# A nanobody against a Rhizophagus DUF55 protein

A glutamine on the C-terminal helix of the target, a DUF55-domain-containing protein from Rhizophagus, sits among framework and loop residues of the starting nanobody. Its amide can both donate and accept hydrogen bonds. The binding effects described here come from predictions on computed structures, and nothing has been measured.

Target sequence, possibly one domain of the protein: MKFWIGVVSNDHVKIGIKEGFAQFGHGKLSPIKRLGNGDIIIYYSPREEMNVKSLAIKGFTAIGVVEGKIPYNPPGPARVKVKYLKTKKYLHIHDVLDNLTFIKNKKRWGILFRRSLFEINKQDFMLILKNMVDEEIYKQFE

Starting nanobody: DVQLQASGGGSVQAGGSLRLSCVASQNISDFILMGWYRQVPGSQRERVALIAVESADYAGSVEGRFTISRDNAKNSIYLQMNNLKPEDSAVYYCRALLDTAYWGQGTQVTVSS

Numbering is sequential along each chain, with no antibody scheme. The glutamine is target Q140, which meets binder L33, Y37, L50 and R95. CDR1 lies against target V65, K83 and L85, and CDR2 covers target M1, N37 and G38. Substitutions are always in the binder, and each mutant is compared with the baseline, the best design up to that point.

## CDR2 and the patch around target G38

Mutant 1 combines V53T and D99L. V53 in CDR2 rests against target N37, G38 and E67, while D99 in CDR3 only grazes target K86. The result is a large predicted loss. No reliable binding pose emerges, so contacts cannot show whether the new hydroxyl or the new leucine is responsible.

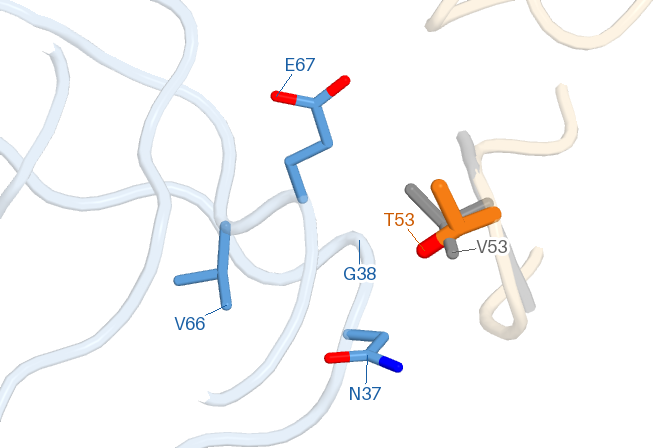
V53T beside target N37, G38, V66 and E67, with the old side chain gray, the new one orange and target residues blue. Throughout, dashed lines are the polar contacts of just the one model drawn; the text goes by what most predictions agree on, which may be fewer bonds.

Mutant 2 carries E54Q and S55Y. E54 hydrogen-bonds to target N37, and S55 lies against target M1 and G38 while bonding to the N37 backbone. The pair is predicted to bind far more weakly, and its placement is uncertain. A tyrosine ring may be too big for a spot so near the target's main chain, though E54Q could also contribute.

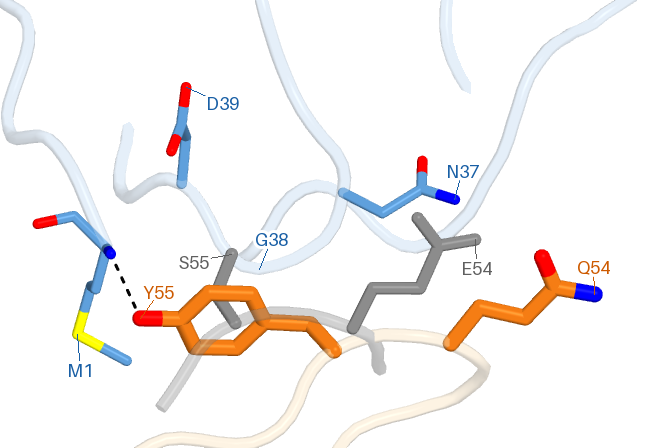
S55Y and E54Q with target M1, N37, G38 and D39.

Mutant 3 changes the same serine with S55Q and adds A96D, at a CDR3 alanine that brushes target Q140. A loss is predicted. Q55 hydrogen-bonds to target D39 and the backbones of M1 and N37, but no longer nestles against M1 and G38. D96 stays marginal, and CDR1 loses contacts with target K83, L85 and Q140. The added bonds may not repay a disturbed fit.

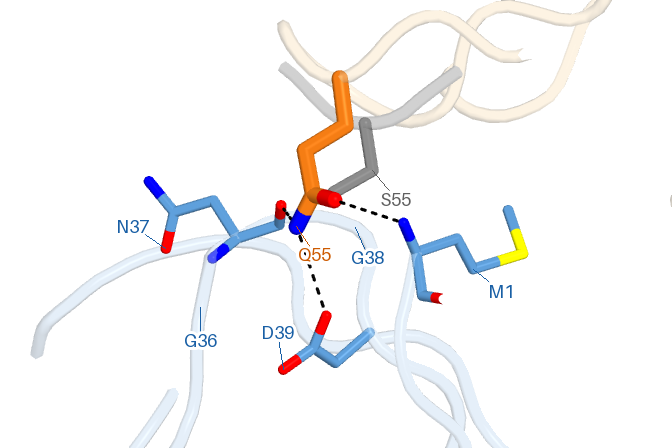
S55Q with target M1, G36, N37, G38 and D39.

Mutant 4 pairs S55A with D99E, replacing the serine against target M1 and G38 and the aspartate near target K86. It is predicted to bind more tightly and becomes the baseline. A55 keeps the M1 and G38 contacts without the hydrogen bond, and E99 has no lasting partner. Position 55 seems to value a small, close fit over polar bonding, although D99E may share the credit.

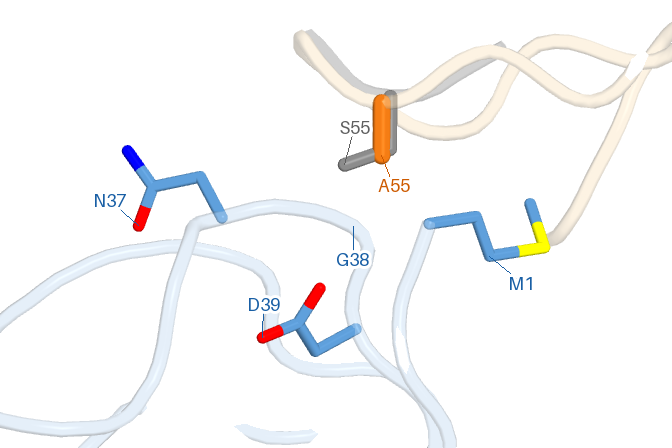
S55A with target M1, N37, G38 and D39.

## CDR2 and the CDR3 contacts with the helix

Mutant 5 introduces E54D and A101S. E54 bonds to target N37, while A101 in CDR3 touches target E136 and bonds to it through the binder's backbone. Predicted binding is essentially unchanged, so the baseline stays. D54 preserves the N37 bond. The S101 hydroxyl bonds to target E136 and Q140, but binder R95 loses its bond to Q140, perhaps an even trade.

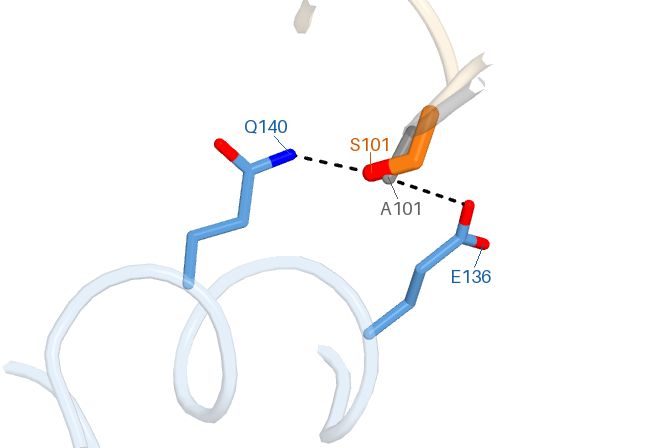
A101S with target E136 and Q140.

Mutant 6 joins V53T to R95L. V53 covers target N37, G38 and E67, and R95 in CDR3 bonds to target Q140 and the backbones of E136 and K139. The design is predicted to bind more weakly. T53 finds the target V66 backbone but leaves G38. L95 touches Q140 without any of the arginine's bonds, and binder L33 and L50 lose that glutamine while Y37 gains a bond to it. Both V53T mutants fare poorly, hinting that this spot prefers a nonpolar side chain.

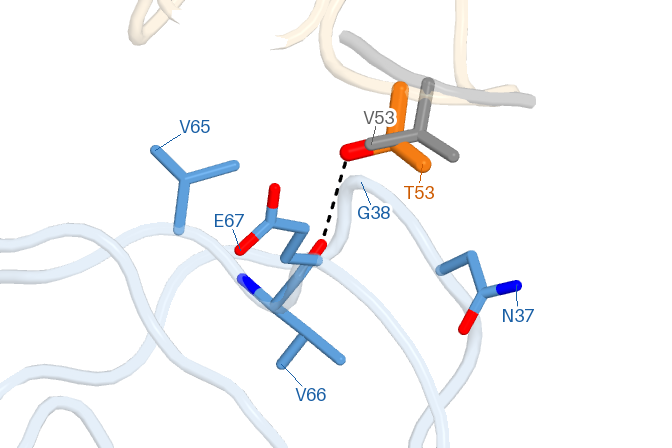
V53T with target N37, G38, V65, V66 and E67.

Mutant 7 combines E54D, at the partner of target N37, with D57L. D57 in CDR2 touches target M1 and forms a salt bridge with target K122. The prediction shows no appreciable change, and neither substitution is kept. D54 again holds N37, L57 lies against K122, and binder R47 gains a bond to the target E142 backbone. The salt bridge appears replaceable, as exposed ion pairs often are.

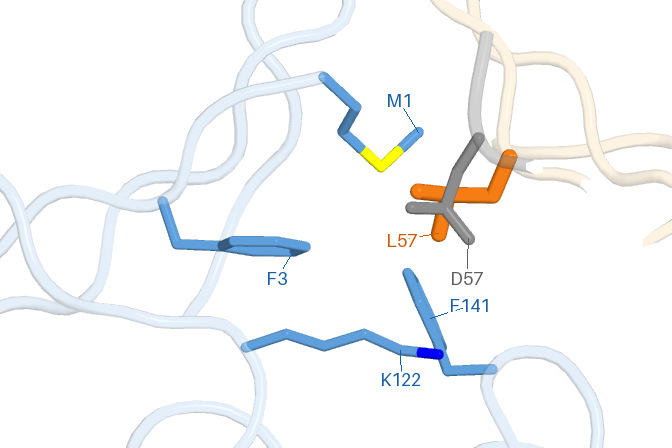
D57L with target M1, F3, K122 and F141.

Mutant 8 carries A52L and R95W. A52 sits directly on target G38, and R95 bonds to the target helix at E136, K139 and Q140. Much weaker binding is predicted, with no dependable pose. Glycine lets a partner come right up to the main chain, so leucine may push CDR2 away. The bulky tryptophan is an equally plausible cause.

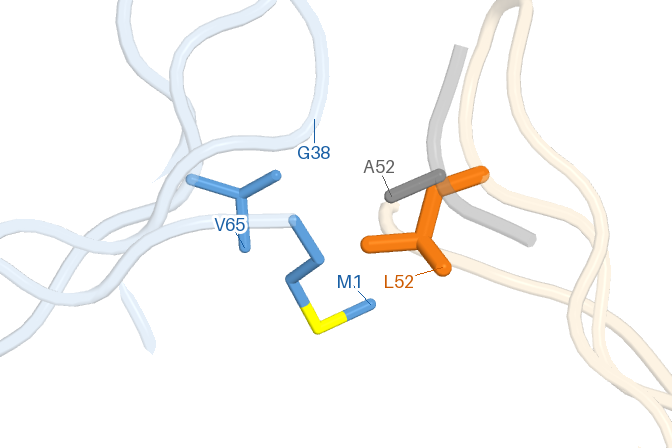
A52L with target M1, G38 and V65.

Mutant 9 tries V53E and L97I. V53 adjoins target N37, G38 and E67, and L97 in CDR3 touches target I137 and Q140. The predicted loss is large. E53 keeps the valine's neighbors but puts a negative charge beside E67, and binder E54 loses its bond to N37. I97 retains only Q140. Charge repulsion and the missing hydrophobic contact with I137 probably both matter.

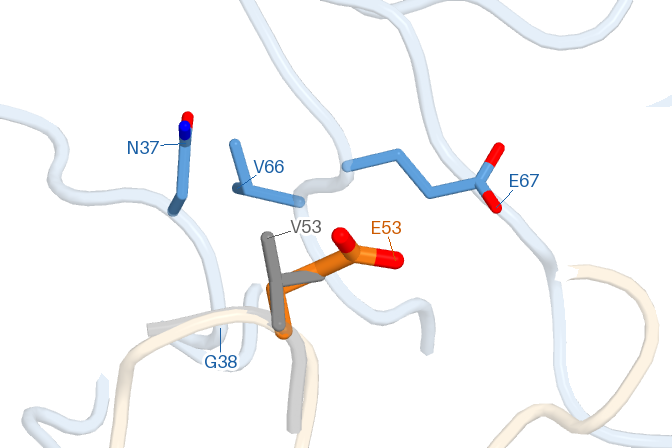
V53E with target N37, G38, V66 and E67.

Mutant 10 has A52Q and E54Q, at the alanine over target G38 and the glutamate bonded to target N37. It is predicted to bind far more weakly, and the complex cannot be modelled with confidence. Both larger residues at 52 thus accompany large losses, consistent with limited room. So does E54Q each time it appears, so the lost charge remains a suspect.

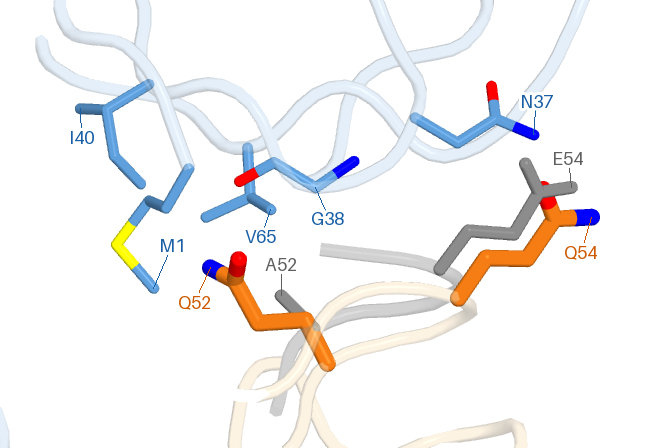
A52Q and E54Q with target M1, N37, G38, I40 and V65.

Mutant 11 brings together D57L and A101S, replacing the aspartate that meets target M1 and K122 and the alanine against target E136. This is a predicted gain, and both substitutions enter the baseline. L57 contacts target M1 and F141, and S101 adds a side-chain bond to E136. Binder R47 picks up the target Q140 and E142 backbones, while Y37, A56 and R95 each lose a hydrogen bond.

Leucine plausibly suits these nonpolar neighbors better than aspartate. Each substitution was neutral alongside E54D, so either their benefits need to add up or E54D masked them.

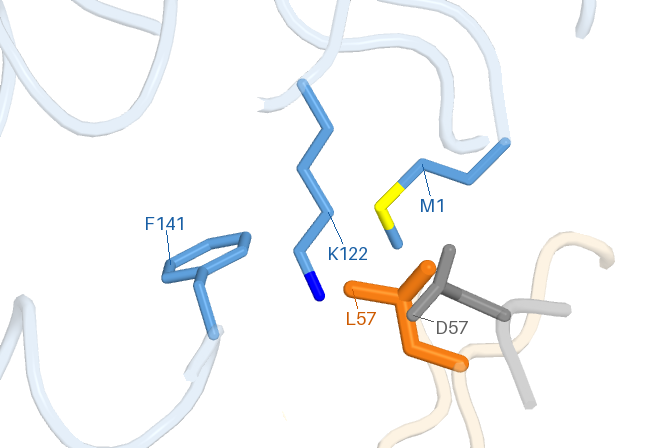
D57L with target M1, K122 and F141.

## CDR1 and the base of CDR3

Mutant 12 makes S29D and D30K in CDR1. S29 bonds to target K83 through its own backbone, and D30 only skims that lysine in this baseline. Predicted binding stays about level, and the baseline is retained. D29 keeps the backbone bond and K30 remains peripheral. Side-chain identity seems to matter little here, though opposing charge effects could cancel.

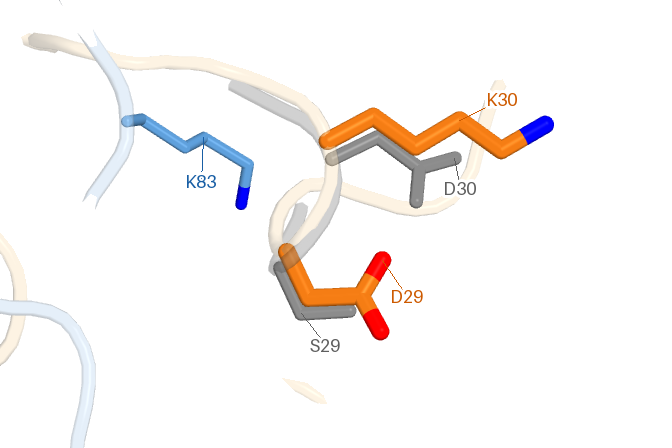
S29D and D30K with target K83.

Mutant 13 pairs S29D, at the backbone contact with target K83, with R95G. R95 now touches target Q140 and holds target E136 by a salt bridge and a bond to its backbone. Tighter binding is predicted, and this becomes the baseline. D29 behaves as the serine did, and G95 hardly reaches the target. Binder Y37, however, now lies against Q140 and bonds to both its side chain and backbone, while R47 and S101 give up some hydrogen bonds.

Removing the arginine may let Q140 settle against the framework, which would also fit the losses with leucine and tryptophan at 95. R95G is the likelier contributor, but it is not tested alone.

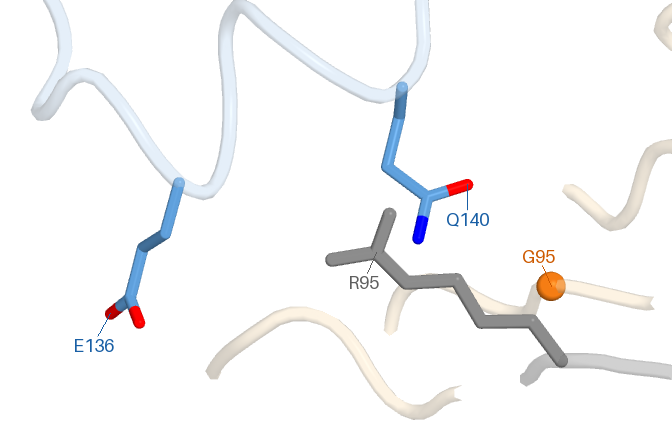
R95G with target E136 and Q140.

## The nonpolar contacts and the surroundings of target Q140

Mutant 14 contains L57Y and L97H. In this baseline L57 touches target M1, F3 and K122, and L97 touches target I137 and Q140. A large loss is predicted, and no trustworthy pose is found. Both substitutions put a more polar ring in a leucine's place, and either could spoil a close nonpolar fit.

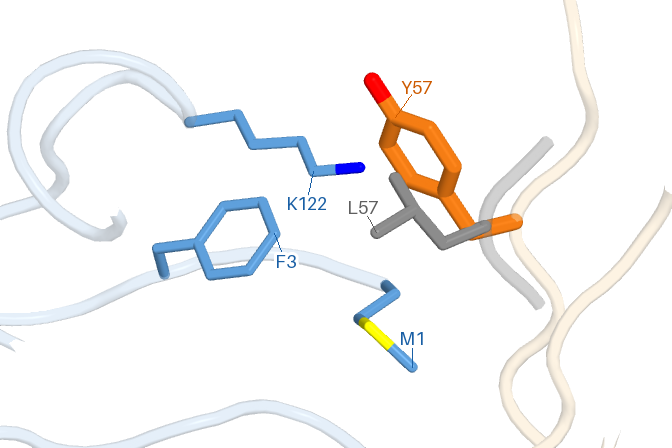
L57Y with target M1, F3 and K122.

Mutant 15 combines L97A and S101D. L97 reaches target I137 and Q140, while S101 bonds to Q140 and the target E136 backbone. Binding is predicted to be much weaker. A97 misses I137, D101 has no stable contact, and CDR1 loses contacts with target K83, L85 and Q140. Alanine is probably too short, and aspartate may be repelled by E136.

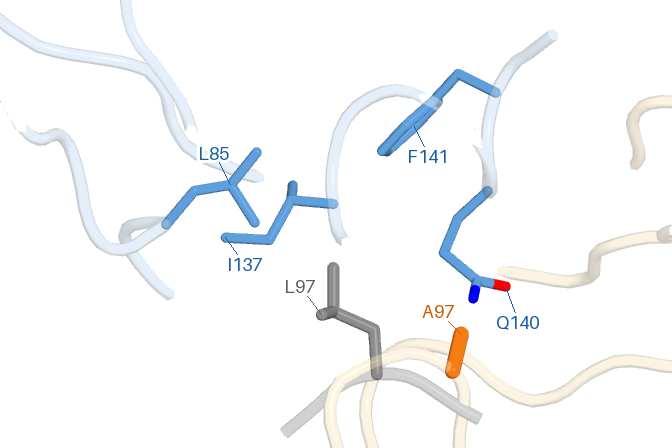
L97A with target L85, I137, Q140 and F141.

Mutant 16 introduces G95Q and A96S. G95 is only just in reach of target Q140, and the A96 backbone bonds to it. The outcome is a large predicted loss. Neither new residue holds a steady contact, binder L33 loses Q140, and Y37 loses its bond to the Q140 backbone. Refilling position 95 may displace the target's glutamine, though A96S could also alter the loop.

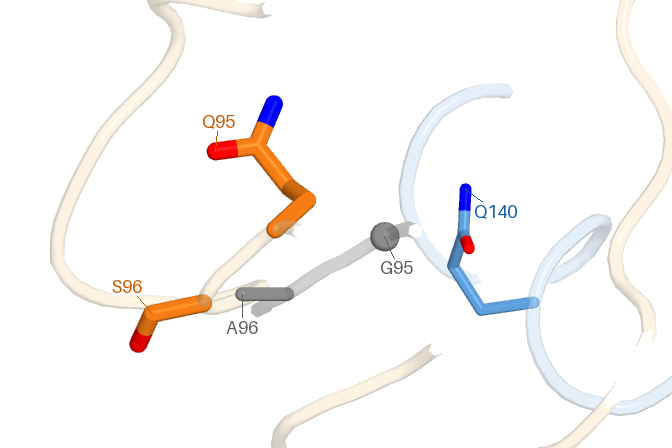
G95Q and A96S with target Q140.

Mutant 17 applies the reversions D29S and S101A. D29 bonds to target K83 through its backbone, and S101 bonds to target E136 and Q140. Predicted binding is about the same, so the baseline stands. S29 keeps the K83 bond, and A101 rests against E136 and Q140. Binder T100 gains contact with E136, while L33, A96 and L97 lose Q140. Neither D29 nor the S101 hydroxyl appears essential, which points further toward R95G in mutant 13.

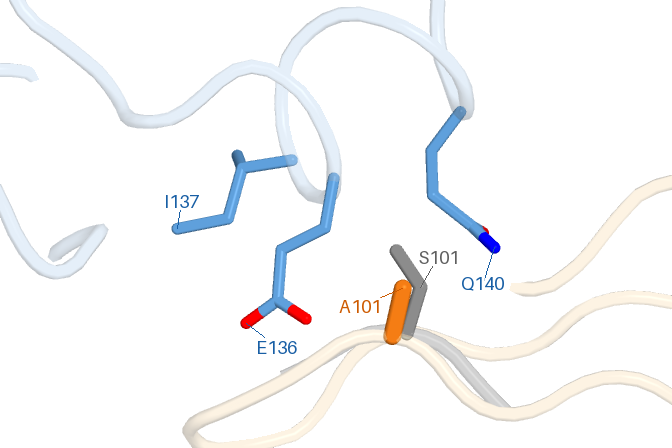
S101A with target E136, I137 and Q140.

## The whole interface

The best design is mutant 13, carrying S29D, S55A, D57L, R95G, D99E and A101S. It has a confidently modelled interface and is predicted to bind far more tightly than the starting nanobody.

Its sequence: DVQLQASGGGSVQAGGSLRLSCVASQNIDDFILMGWYRQVPGSQRERVALIAVEAALYAGSVEGRFTISRDNAKNSIYLQMNNLKPEDSAVYYCGALLETSYWGQGTQVTVSS

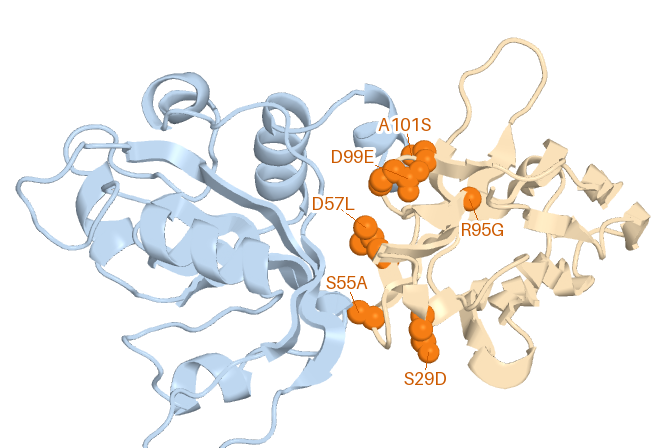
The whole final complex, with the target pale blue, the binder pale orange and side chains that differ from the start as orange spheres.

## What this target wants

The predictions favor a binder that encloses target Q140. Binder Y37 and S101 and the backbone of A96 supply hydrogen bonds, while L33, L50, L97 and W103 line the space. Glycine is favored at 95, apparently because it leaves room. Leucine is favored at 97, where it reaches target I137, and binder L33, R47 and L50 cover target F141.

In CDR2, the predictions favor alanines at 52 and 55 over target G38, valine at 53, an acidic residue at 54 to bond with target N37, and leucine at 57 beside target M1 and F3. CDR1 contributes I32 against target V65, K83 and L85, plus backbone bonds to K83 that tolerate serine or aspartate at 29. Position 101 accepts serine or alanine.

The predictions disfavor bulk at 52, 55 and 95, polar replacements at 53, rings at 57 and 97, and new negative charge beside target E67 or E136. Because every mutant carries two substitutions, these preferences are inferences, firmest where several mutants agree.